Substitutions in a nanobody against a Bacillaceae DUF2524 protein

The target is a DUF2524 domain-containing protein from Bacillaceae, or possibly one domain of it: MATRQSVENCLQQCEEVLRIASDEYTQGAKQEHYNDESYIEAQGLLQTAANEIETLVASGNLQQREQLKLMRNQIQQMQHNMIVLNR

The starting binder is a 125-residue nanobody (VHH): QVQLVESGGGSVQAGGSLRLSCAASGRNLGLYDMAWFRQAPGKERENVAVILGLSRSIYYAESVKGRFTISRDNAKNTVYLQMNSLKPEDTAVYYCAAGLGDPLYYREPEQYSYWGQGTQVTVSS

Predicted structure:
């Protein structure tokens, strides 16, 4: 069951995940293959965020689900961007 | 590179308490899932407790609920396991683990990329 605190924690930490991933995406686009380890870590953080959001959405109330779905869209868009760049 | 170092293990009589620490270095693991596992001789490694990095949700094995408490101090990059009311069945090597995975599978060792070398806990009757 999703708690208010778990959802708040998840949303707050997902913002940090997005910041980290955005920084890695920008560096990857600029430097081509720079620091592959941290790029892969950022992709892992995004996937963990996506997985935790799905767990919380399944048991959240209407307000919680709306917030989580908006975050999910941002996470999924960043995942897409990082996959396309890394090709 | 990431290292996890457990400490606080030892021998104690049944009913006693121990506090394990897991200090991480090489990377801030504040967003990582952190877990404790244990392995008794002749048995498979089993999950004891988990604290998720994003939601901060906490899970315990049924055998330790109410007796063990996991916590983390992100400022110190450290995870703790407070073990109270210890039983001989808790005797095992305890491992700290860190990973980025699917919270539905938090019990599975494969979800964790970094492992400590383990600390022995022995509970005598």
């Amino acid at each position: 069951m999703a708690t208010r605190q778990s959802v708040e924690n998840c949303l707050q930490q997902c913002e940090e995940v997005l910041r980290i991933a955005s920084d890695e995406y920008t560096q990857g686009a600029k430097q081509e293959h720079y620091n592959d380890e941290s790029y892969i870590e950022a992709q892992g953080l995004l996937q963990t965020a996506a997985n935790e959001i799905e767990t919380l959405v399944a048991s959240g109330n209407l307000q919680q689900r709306e917030q989580l779905k908006l975050m999910r869209n941002q996470i999924q868009q960043m995942q897409h961007n990082m996959i396309v760049l890394n090709r | 590179q990431v290292q996890l170092v457990e400490s606080g293990g030892g021998s104690v009589q049944a009913g006693g308490s121990l506090r394990l620490s897991c200090a991480a270095s090489g990377r801030n693991l504040g967003l990582y899932d952190m877990a404790w596992f244990r392995q008794a001789p002749g048995k498979e490694r089993e999950n004891v407790a988990v604290i998720l990095g994003l939601s901060r949700s906490i899970y315990y094995a049924e055998s330790v609920k109410g007796r063990f408490t996991i916590s983390r101090d992100n400022a110190k990059n450290t995870v703790y396991l407070q073990m109270n009311s210890l039983k001989p069945e808790d005797t095992a090597v305890y491992y700290c683990a860190a990973g980025l995975g699917d919270p539905l599978y938090y019990r599975e060792p494969e979800q964790y990329s970094y492992w400590g070398q383990g600390t022995q806990v022995t509970v005598s009757s």

The site spans two helical stretches of the target, S6 to I20 and E37 to L56, where glutamates lie among small polar and hydrophobic side chains. All three binder CDRs reach it. Numbering is sequential along each chain and follows no antibody scheme. Every structure and binding outcome here is computed, not measured. Each variant is built on and compared with the current lead, initially the starting binder.

P103K, in CDR3, is predicted to disfavor binding. The proline rests against target N51 and E52, whereas the lysine only grazes N51 and forms no salt bridge with E52. A compact, rigid ring seems to suit this spot better than a flexible cation.

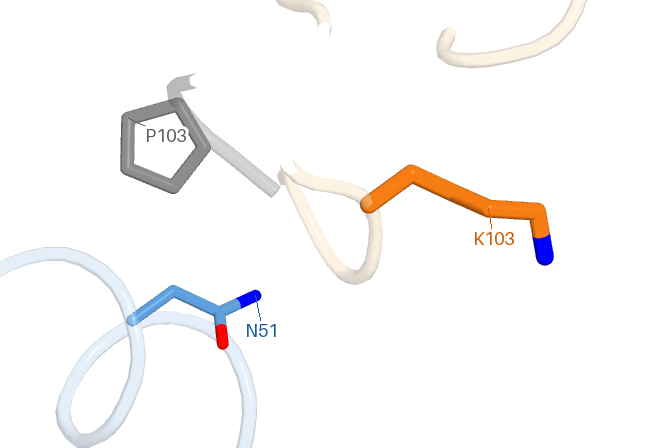
P103K beside target N51, with the old binder laid onto the new pose; in close-ups the old side chain is gray, the new one orange and target residues blue. Dashes in these pictures mark polar contacts in a single prediction; only those that persist from model to model count as bonds in the text.

In the L31Q/D102S/P103K variant, the binder's predicted hold on the target is much weaker, and no reliable pose emerges. In the current lead, L31 of CDR1 lies against target Q13 and L45, while D102 and P103 of CDR3 meet target N51. A polar glutamine may suit L45 poorly, but its effect cannot be separated from the others.

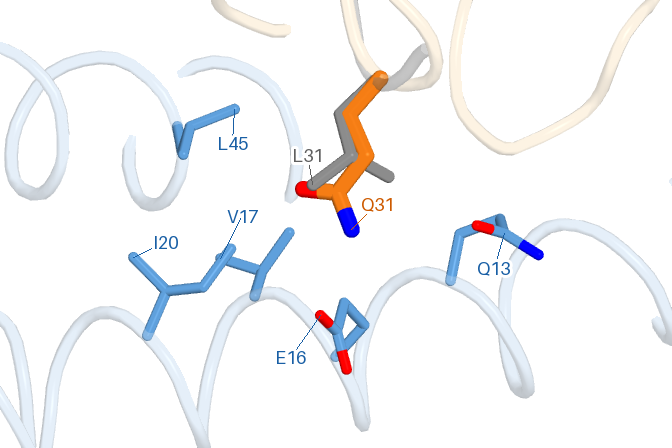
L31Q laid onto the earlier pose, with target Q13, E16, V17, I20 and L45.

The takeaway for R27A is that predicted binding deteriorates sharply. This CDR1 arginine forms salt bridges with target E37 and E41, and without it the binder cannot be placed with confidence. Alanine has neither charge nor reach, so the ion pairing probably anchors this end of the interface.

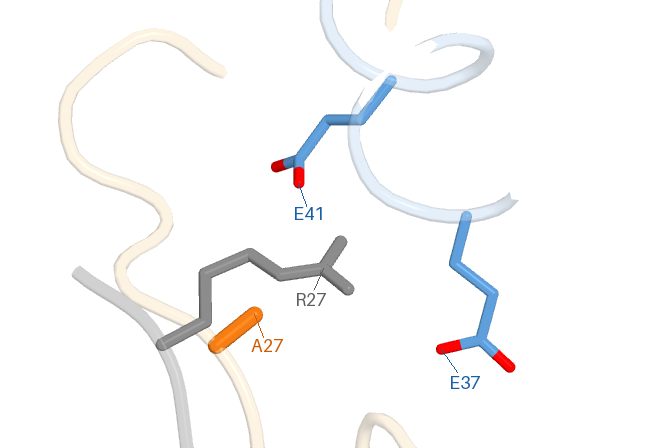
R27A with target E37 and E41.

Relative to the current lead, D102G makes an about equivalent binder in the prediction. The CDR3 aspartate leans on target N51, while glycine merely brushes target T48. Binder L54 and P103 gain packing on target V17 and T55, respectively, which may offset the loss. D102 stays.

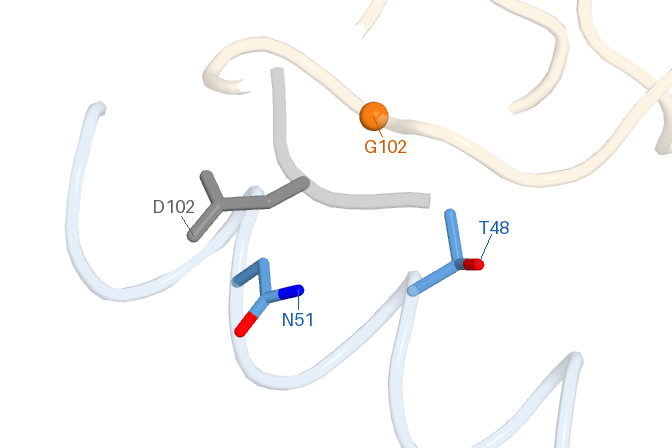
D102G with target T48 and N51.

Taken on its own, S55D appears to strongly disfavor modelled binding, leaving no dependable pose. This CDR2 serine sits against target S6, makes backbone hydrogen bonds with target N9 and E52, and also hydrogen bonds to E52 through its side chain. Aspartate would replace that donor with a negative charge beside a glutamate, a likely source of repulsion.

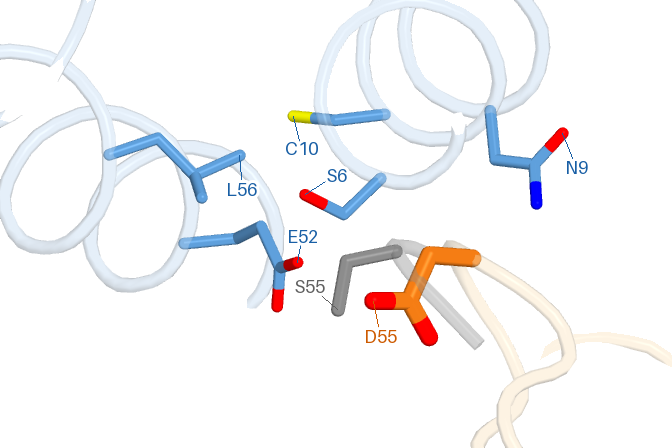
S55D with target S6, N9, C10, E52 and L56.

The binder with Y32Q is expected to bind far less avidly than the current lead. The CDR1 tyrosine both packs against target E41 and hydrogen bonds to it; with glutamine, the docking becomes uncertain. Glutamine can also donate a hydrogen bond, so the ring's reach and flat surface probably matter.

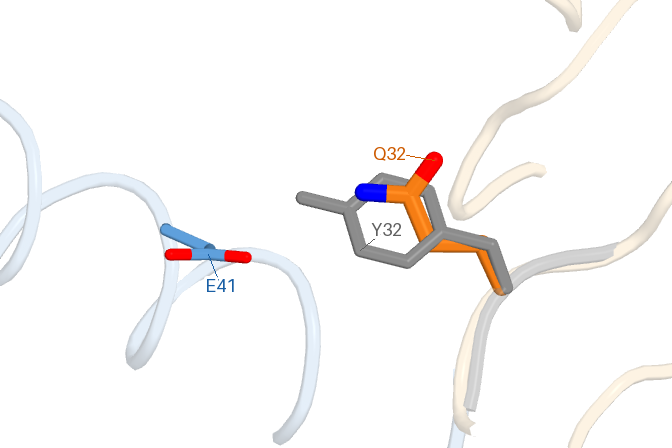
Y32Q laid onto the earlier pose, with target E41.

R27I/R56K/L100V, spread across the three CDRs, is predicted to disfavor binding heavily and yields no trustworthy complex. It removes the R27 salt bridges, alters R56, which lies on target N9 and hydrogen bonds to target Q13, and shortens L100, which covers target G44 and L45. Given R27A, losing that arginine could suffice, so little follows about the other substitutions.

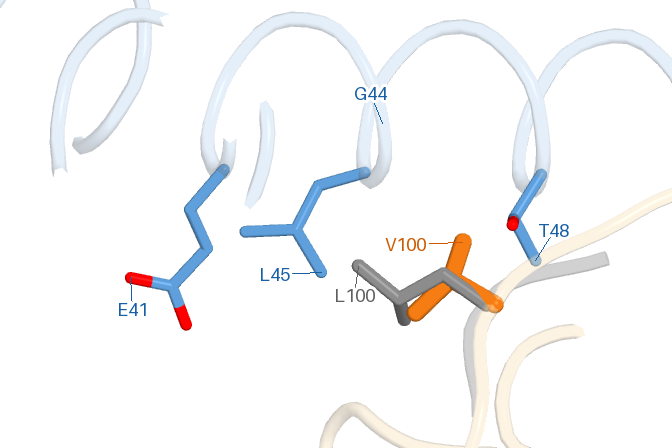
L100V laid onto the earlier pose, with target E41, G44, L45 and T48.

In the R56T variant, the modelled hold on the target is weaker. Threonine at this CDR2 position still packs on target N9 and adds a hydrogen bond there, but loses the one to target Q13. Arginine's length, or its positive charge near an acidic target, may be worth more than the new bond.

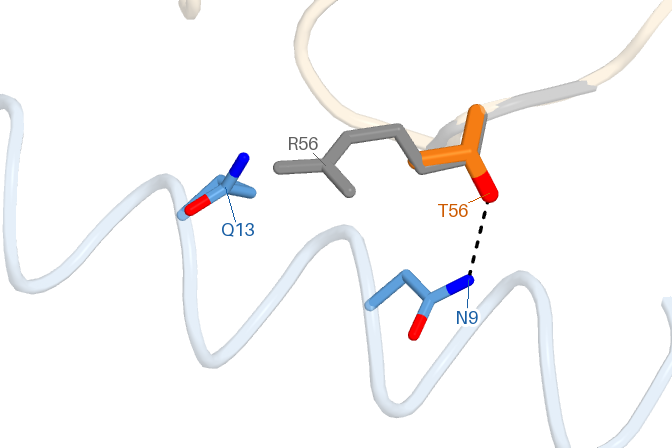
R56T with target N9 and Q13.

For S57I, the takeaway is that predicted binding improves. The CDR2 serine hydrogen bonds to target S6, and isoleucine packs against that residue instead. An exposed hydrogen bond competes with water, so covering the surface with a nonpolar side chain plausibly contributes more. S57I is carried forward as the current lead.

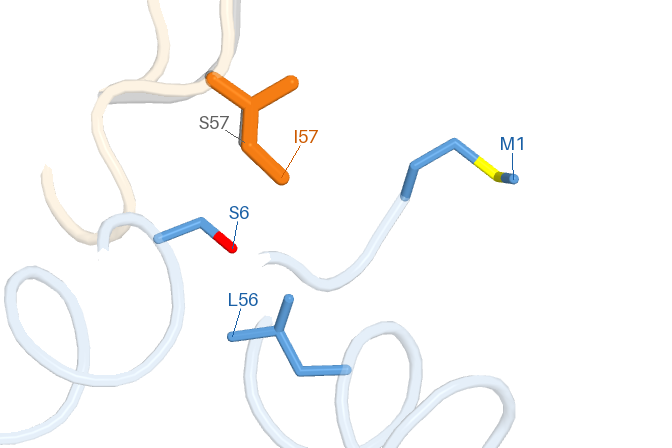
S57I with target M1, S6 and L56.

Against this lead, I58T gives a binder computed to be roughly equivalent. Neither side chain at this CDR2 position keeps steady contact with the target, which fits the indifference. I58 is retained.

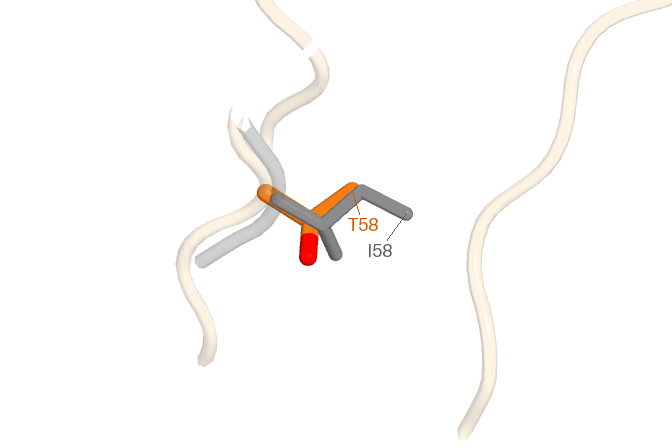
I58T, with no target residue close enough to be drawn.

Taken together, S55N/I57L/L100M appears to strongly disfavor predicted binding, and the binder finds no convincing position. The substitutions enlarge the CDR2 serine that bonds to target E52, reshape the isoleucine on target S6, and replace the CDR3 leucine over target G44 and L45. Each is fairly conservative, which suggests a tight steric requirement at one or more of them.

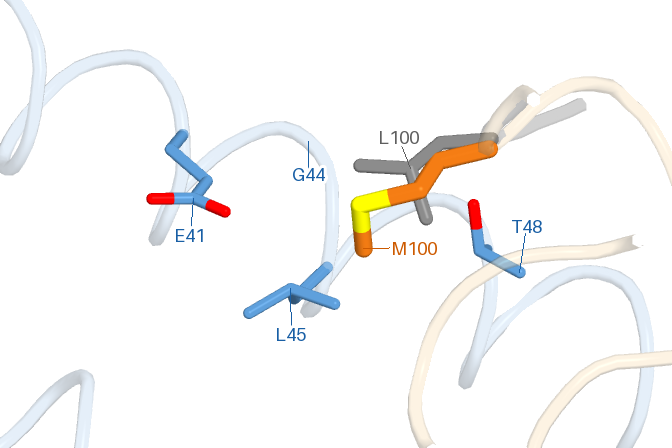
L100M laid onto the earlier pose, with target E41, G44, L45 and T48.

The binder with R27S/Y32W/D33L, all in CDR1, is expected to bind much less avidly, with no settled pose. Leucine removes the negative charge of D33 from near target E52, but both R27 and Y32, the binder's partners for target E41, are replaced too. Any benefit at position 33 would be hidden.

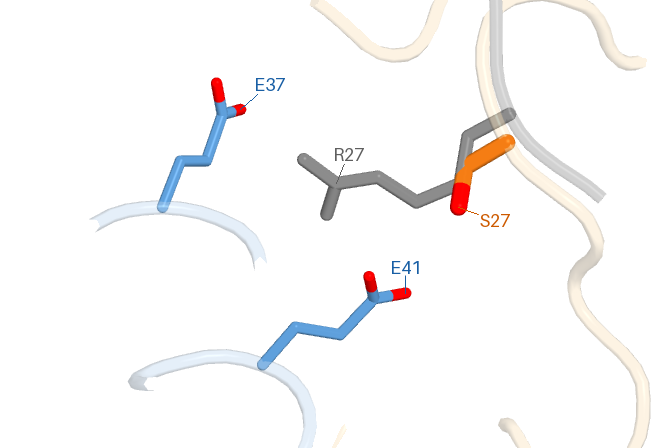
R27S laid onto the earlier pose, with target E37 and E41.

G101T, within CDR3, is computed to disfavor binding. The glycine makes a backbone hydrogen bond with target T48. Threonine loses it and only skims target T48 and N51, while binder D102 comes away from N51. A branched side chain probably keeps the loop from lying close to the helix.

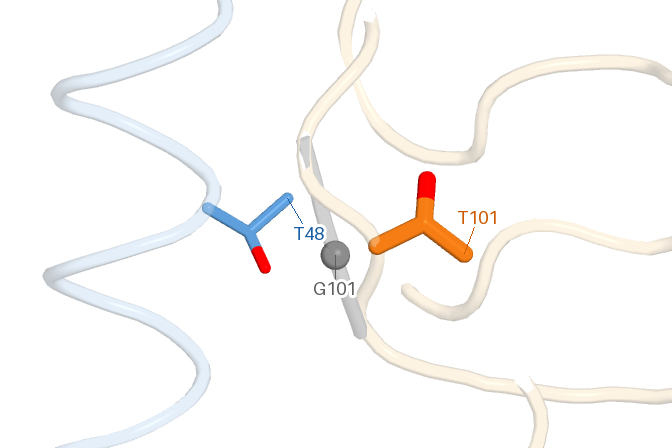
G101T with target T48.

In the Y32L/S55D/Y59L variant, the predicted hold is far weaker and the pose is unresolved. Leucine at 32 cannot keep the CDR1 hydrogen bond to target E41, and S55D again puts an acid beside target E52, already very costly alone. Y59 in CDR2 has no steady target contact, and its role cannot be judged here.

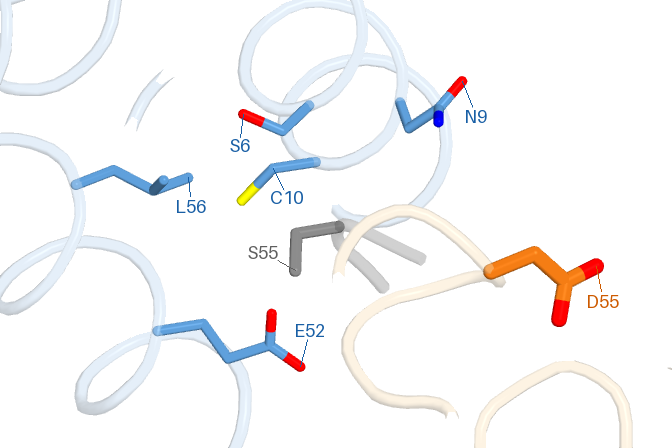
S55D laid onto the earlier pose, with target S6, N9, C10, E52 and L56.

The takeaway for L104K is that modelled binding improves. Both leucine and lysine at this CDR3 position only graze target T55, so the contacts do not explain the gain. Added positive charge facing an acidic site is one possibility. L104K joins S57I in the current lead.

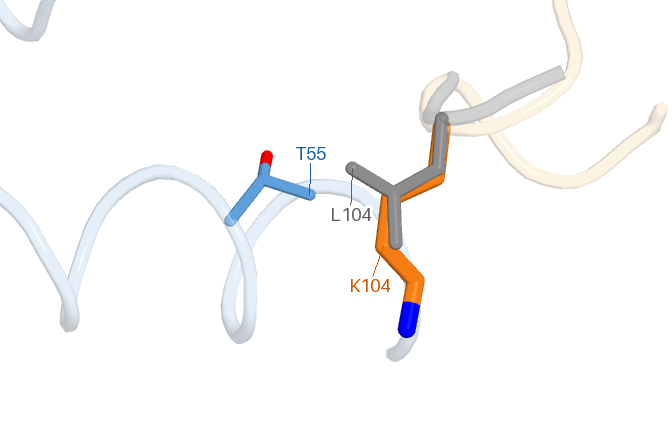
L104K with target T55.

Relative to that lead, L100S makes a far poorer predicted binder. The CDR3 leucine covers target G44 and L45, whereas serine touches target T48 instead. Binder L31 gains packing on target E16, and binder L54 a backbone hydrogen bond with target C10, without making up the loss. Glycine leaves room on the helix surface that leucine can fill, and serine seems too small and polar for it.

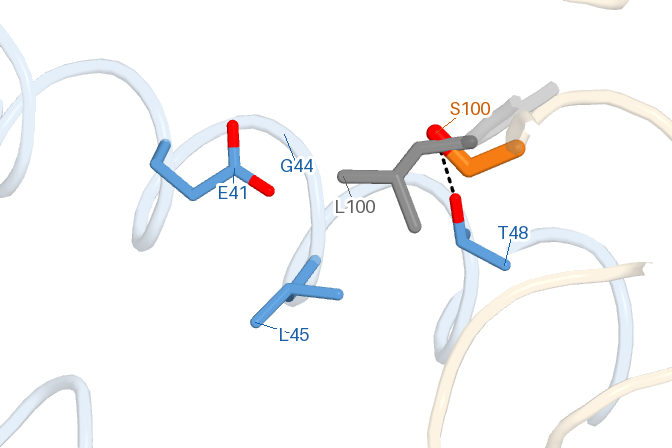
L100S with target E41, G44, L45 and T48.

As a set, G30R/D33T/Y106R appears to favor predicted binding. In CDR1, R30 forms a salt bridge with target E16 where glycine had no steady contact, and T33 lightly touches target E52 without aspartate's like charge. Position 106 in CDR3 has no lasting contact before or after. Binder G53 gains a backbone hydrogen bond to target E52, and binder L54 and L100 gain packing on target V17 and T48, respectively. Better charge complementarity is a plausible cause, though no single substitution can take the credit. All three enter the current lead.

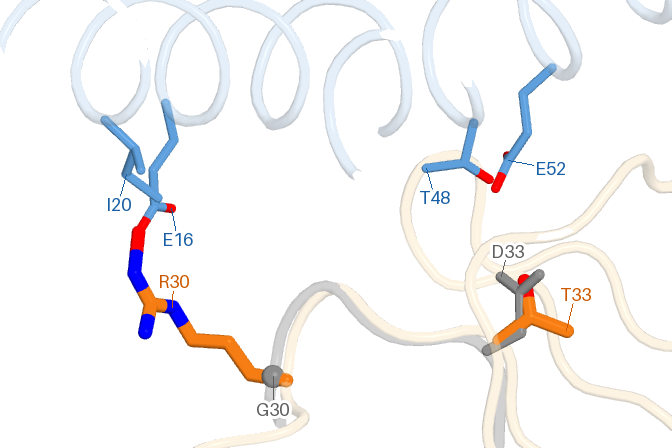
G30R and D33T with target E16, I20, T48 and E52.

The binder with T33Y is expected to bind less avidly than the current lead. The tyrosine does not keep threonine's light contact with target E52. Binder Y32 loses its packing on target E41, G53 its bond to target E52, and L54 its contact with target V17. New hydrogen bonds from binder R30 to target Q13 and from the G101 backbone to target N51 do not compensate. The bulky ring may shift the neighboring loops.

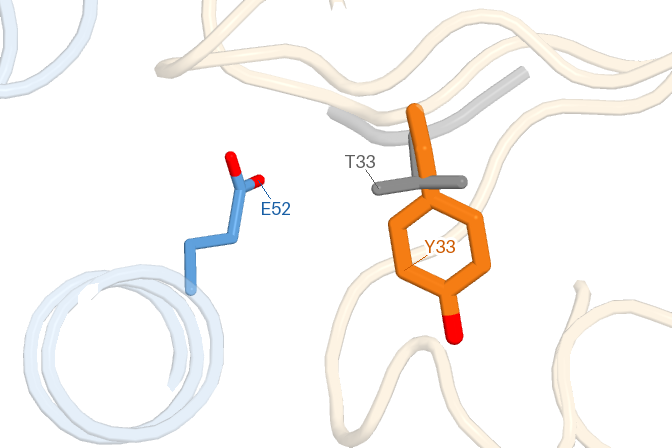
T33Y with target E52.

R30G/S55G/L100V, touching every CDR, is predicted to disfavor binding severely, and no credible pose remains. It removes the salt bridge to target E16, deletes the hydroxyl that bonds to target E52, and shortens the leucine lying over target G44, L45 and T48. Any of these could contribute, and none is isolated.

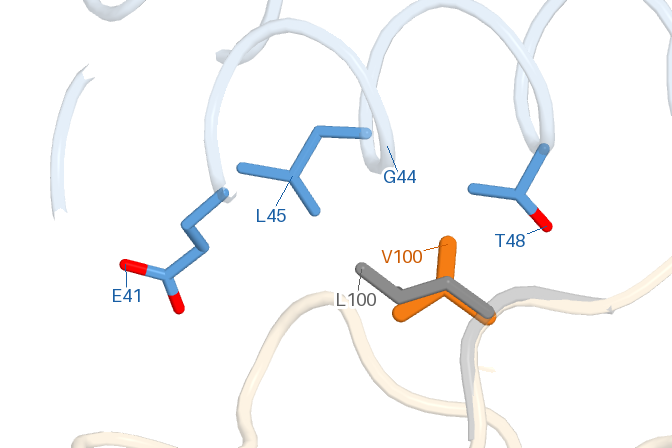
L100V laid onto the earlier pose, with target E41, G44, L45 and T48.

The best design overall is G30R/D33T/S57I/L104K/Y106R, which has a confidently modelled interface and is predicted to bind far better than the starting binder: QVQLVESGGGSVQAGGSLRLSCAASGRNLRLYTMAWFRQAPGKERENVAVILGLSRIIYYAESVKGRFTISRDNAKNTVYLQMNSLKPEDTAVYYCAAGLGDPKYRREPEQYSYWGQGTQVTVSS

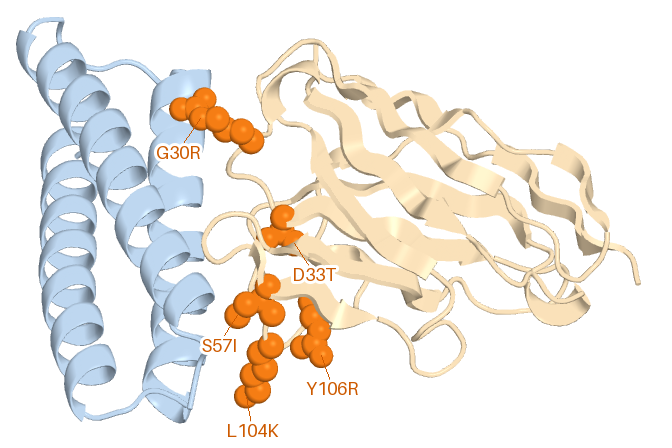
The whole final complex, with the target pale blue, the binder pale orange and side chains that differ from the start as orange spheres.

The predictions favor a binder that meets this target's glutamates with positive charges and hydrogen bond donors. R27 pairs with target E37 and E41, Y32 adds a ring and hydroxyl against E41, and S55 offers a small, neutral donor to target E52. Arginine at 30, reaching target E16, and threonine at 33 also belong to the favored design, though they were introduced only as part of a set.

Between these polar contacts, the predictions favor close nonpolar packing: L100 over target G44, L45 and T48, I57 on target S6, and P103 on target N51 and E52. L31 and L54 also pack against the helices, but neither is tested alone. Glycine is preferred to threonine at 101, arginine to threonine at 56, and lysine to leucine at 104, while positions 58 and 102 tolerate the substitutions tried. The changes to avoid are an acid at 55, loss of the arginine at 27 or the tyrosine at 32, a small polar residue at 100, lysine at 103, and added bulk at 33 or 101.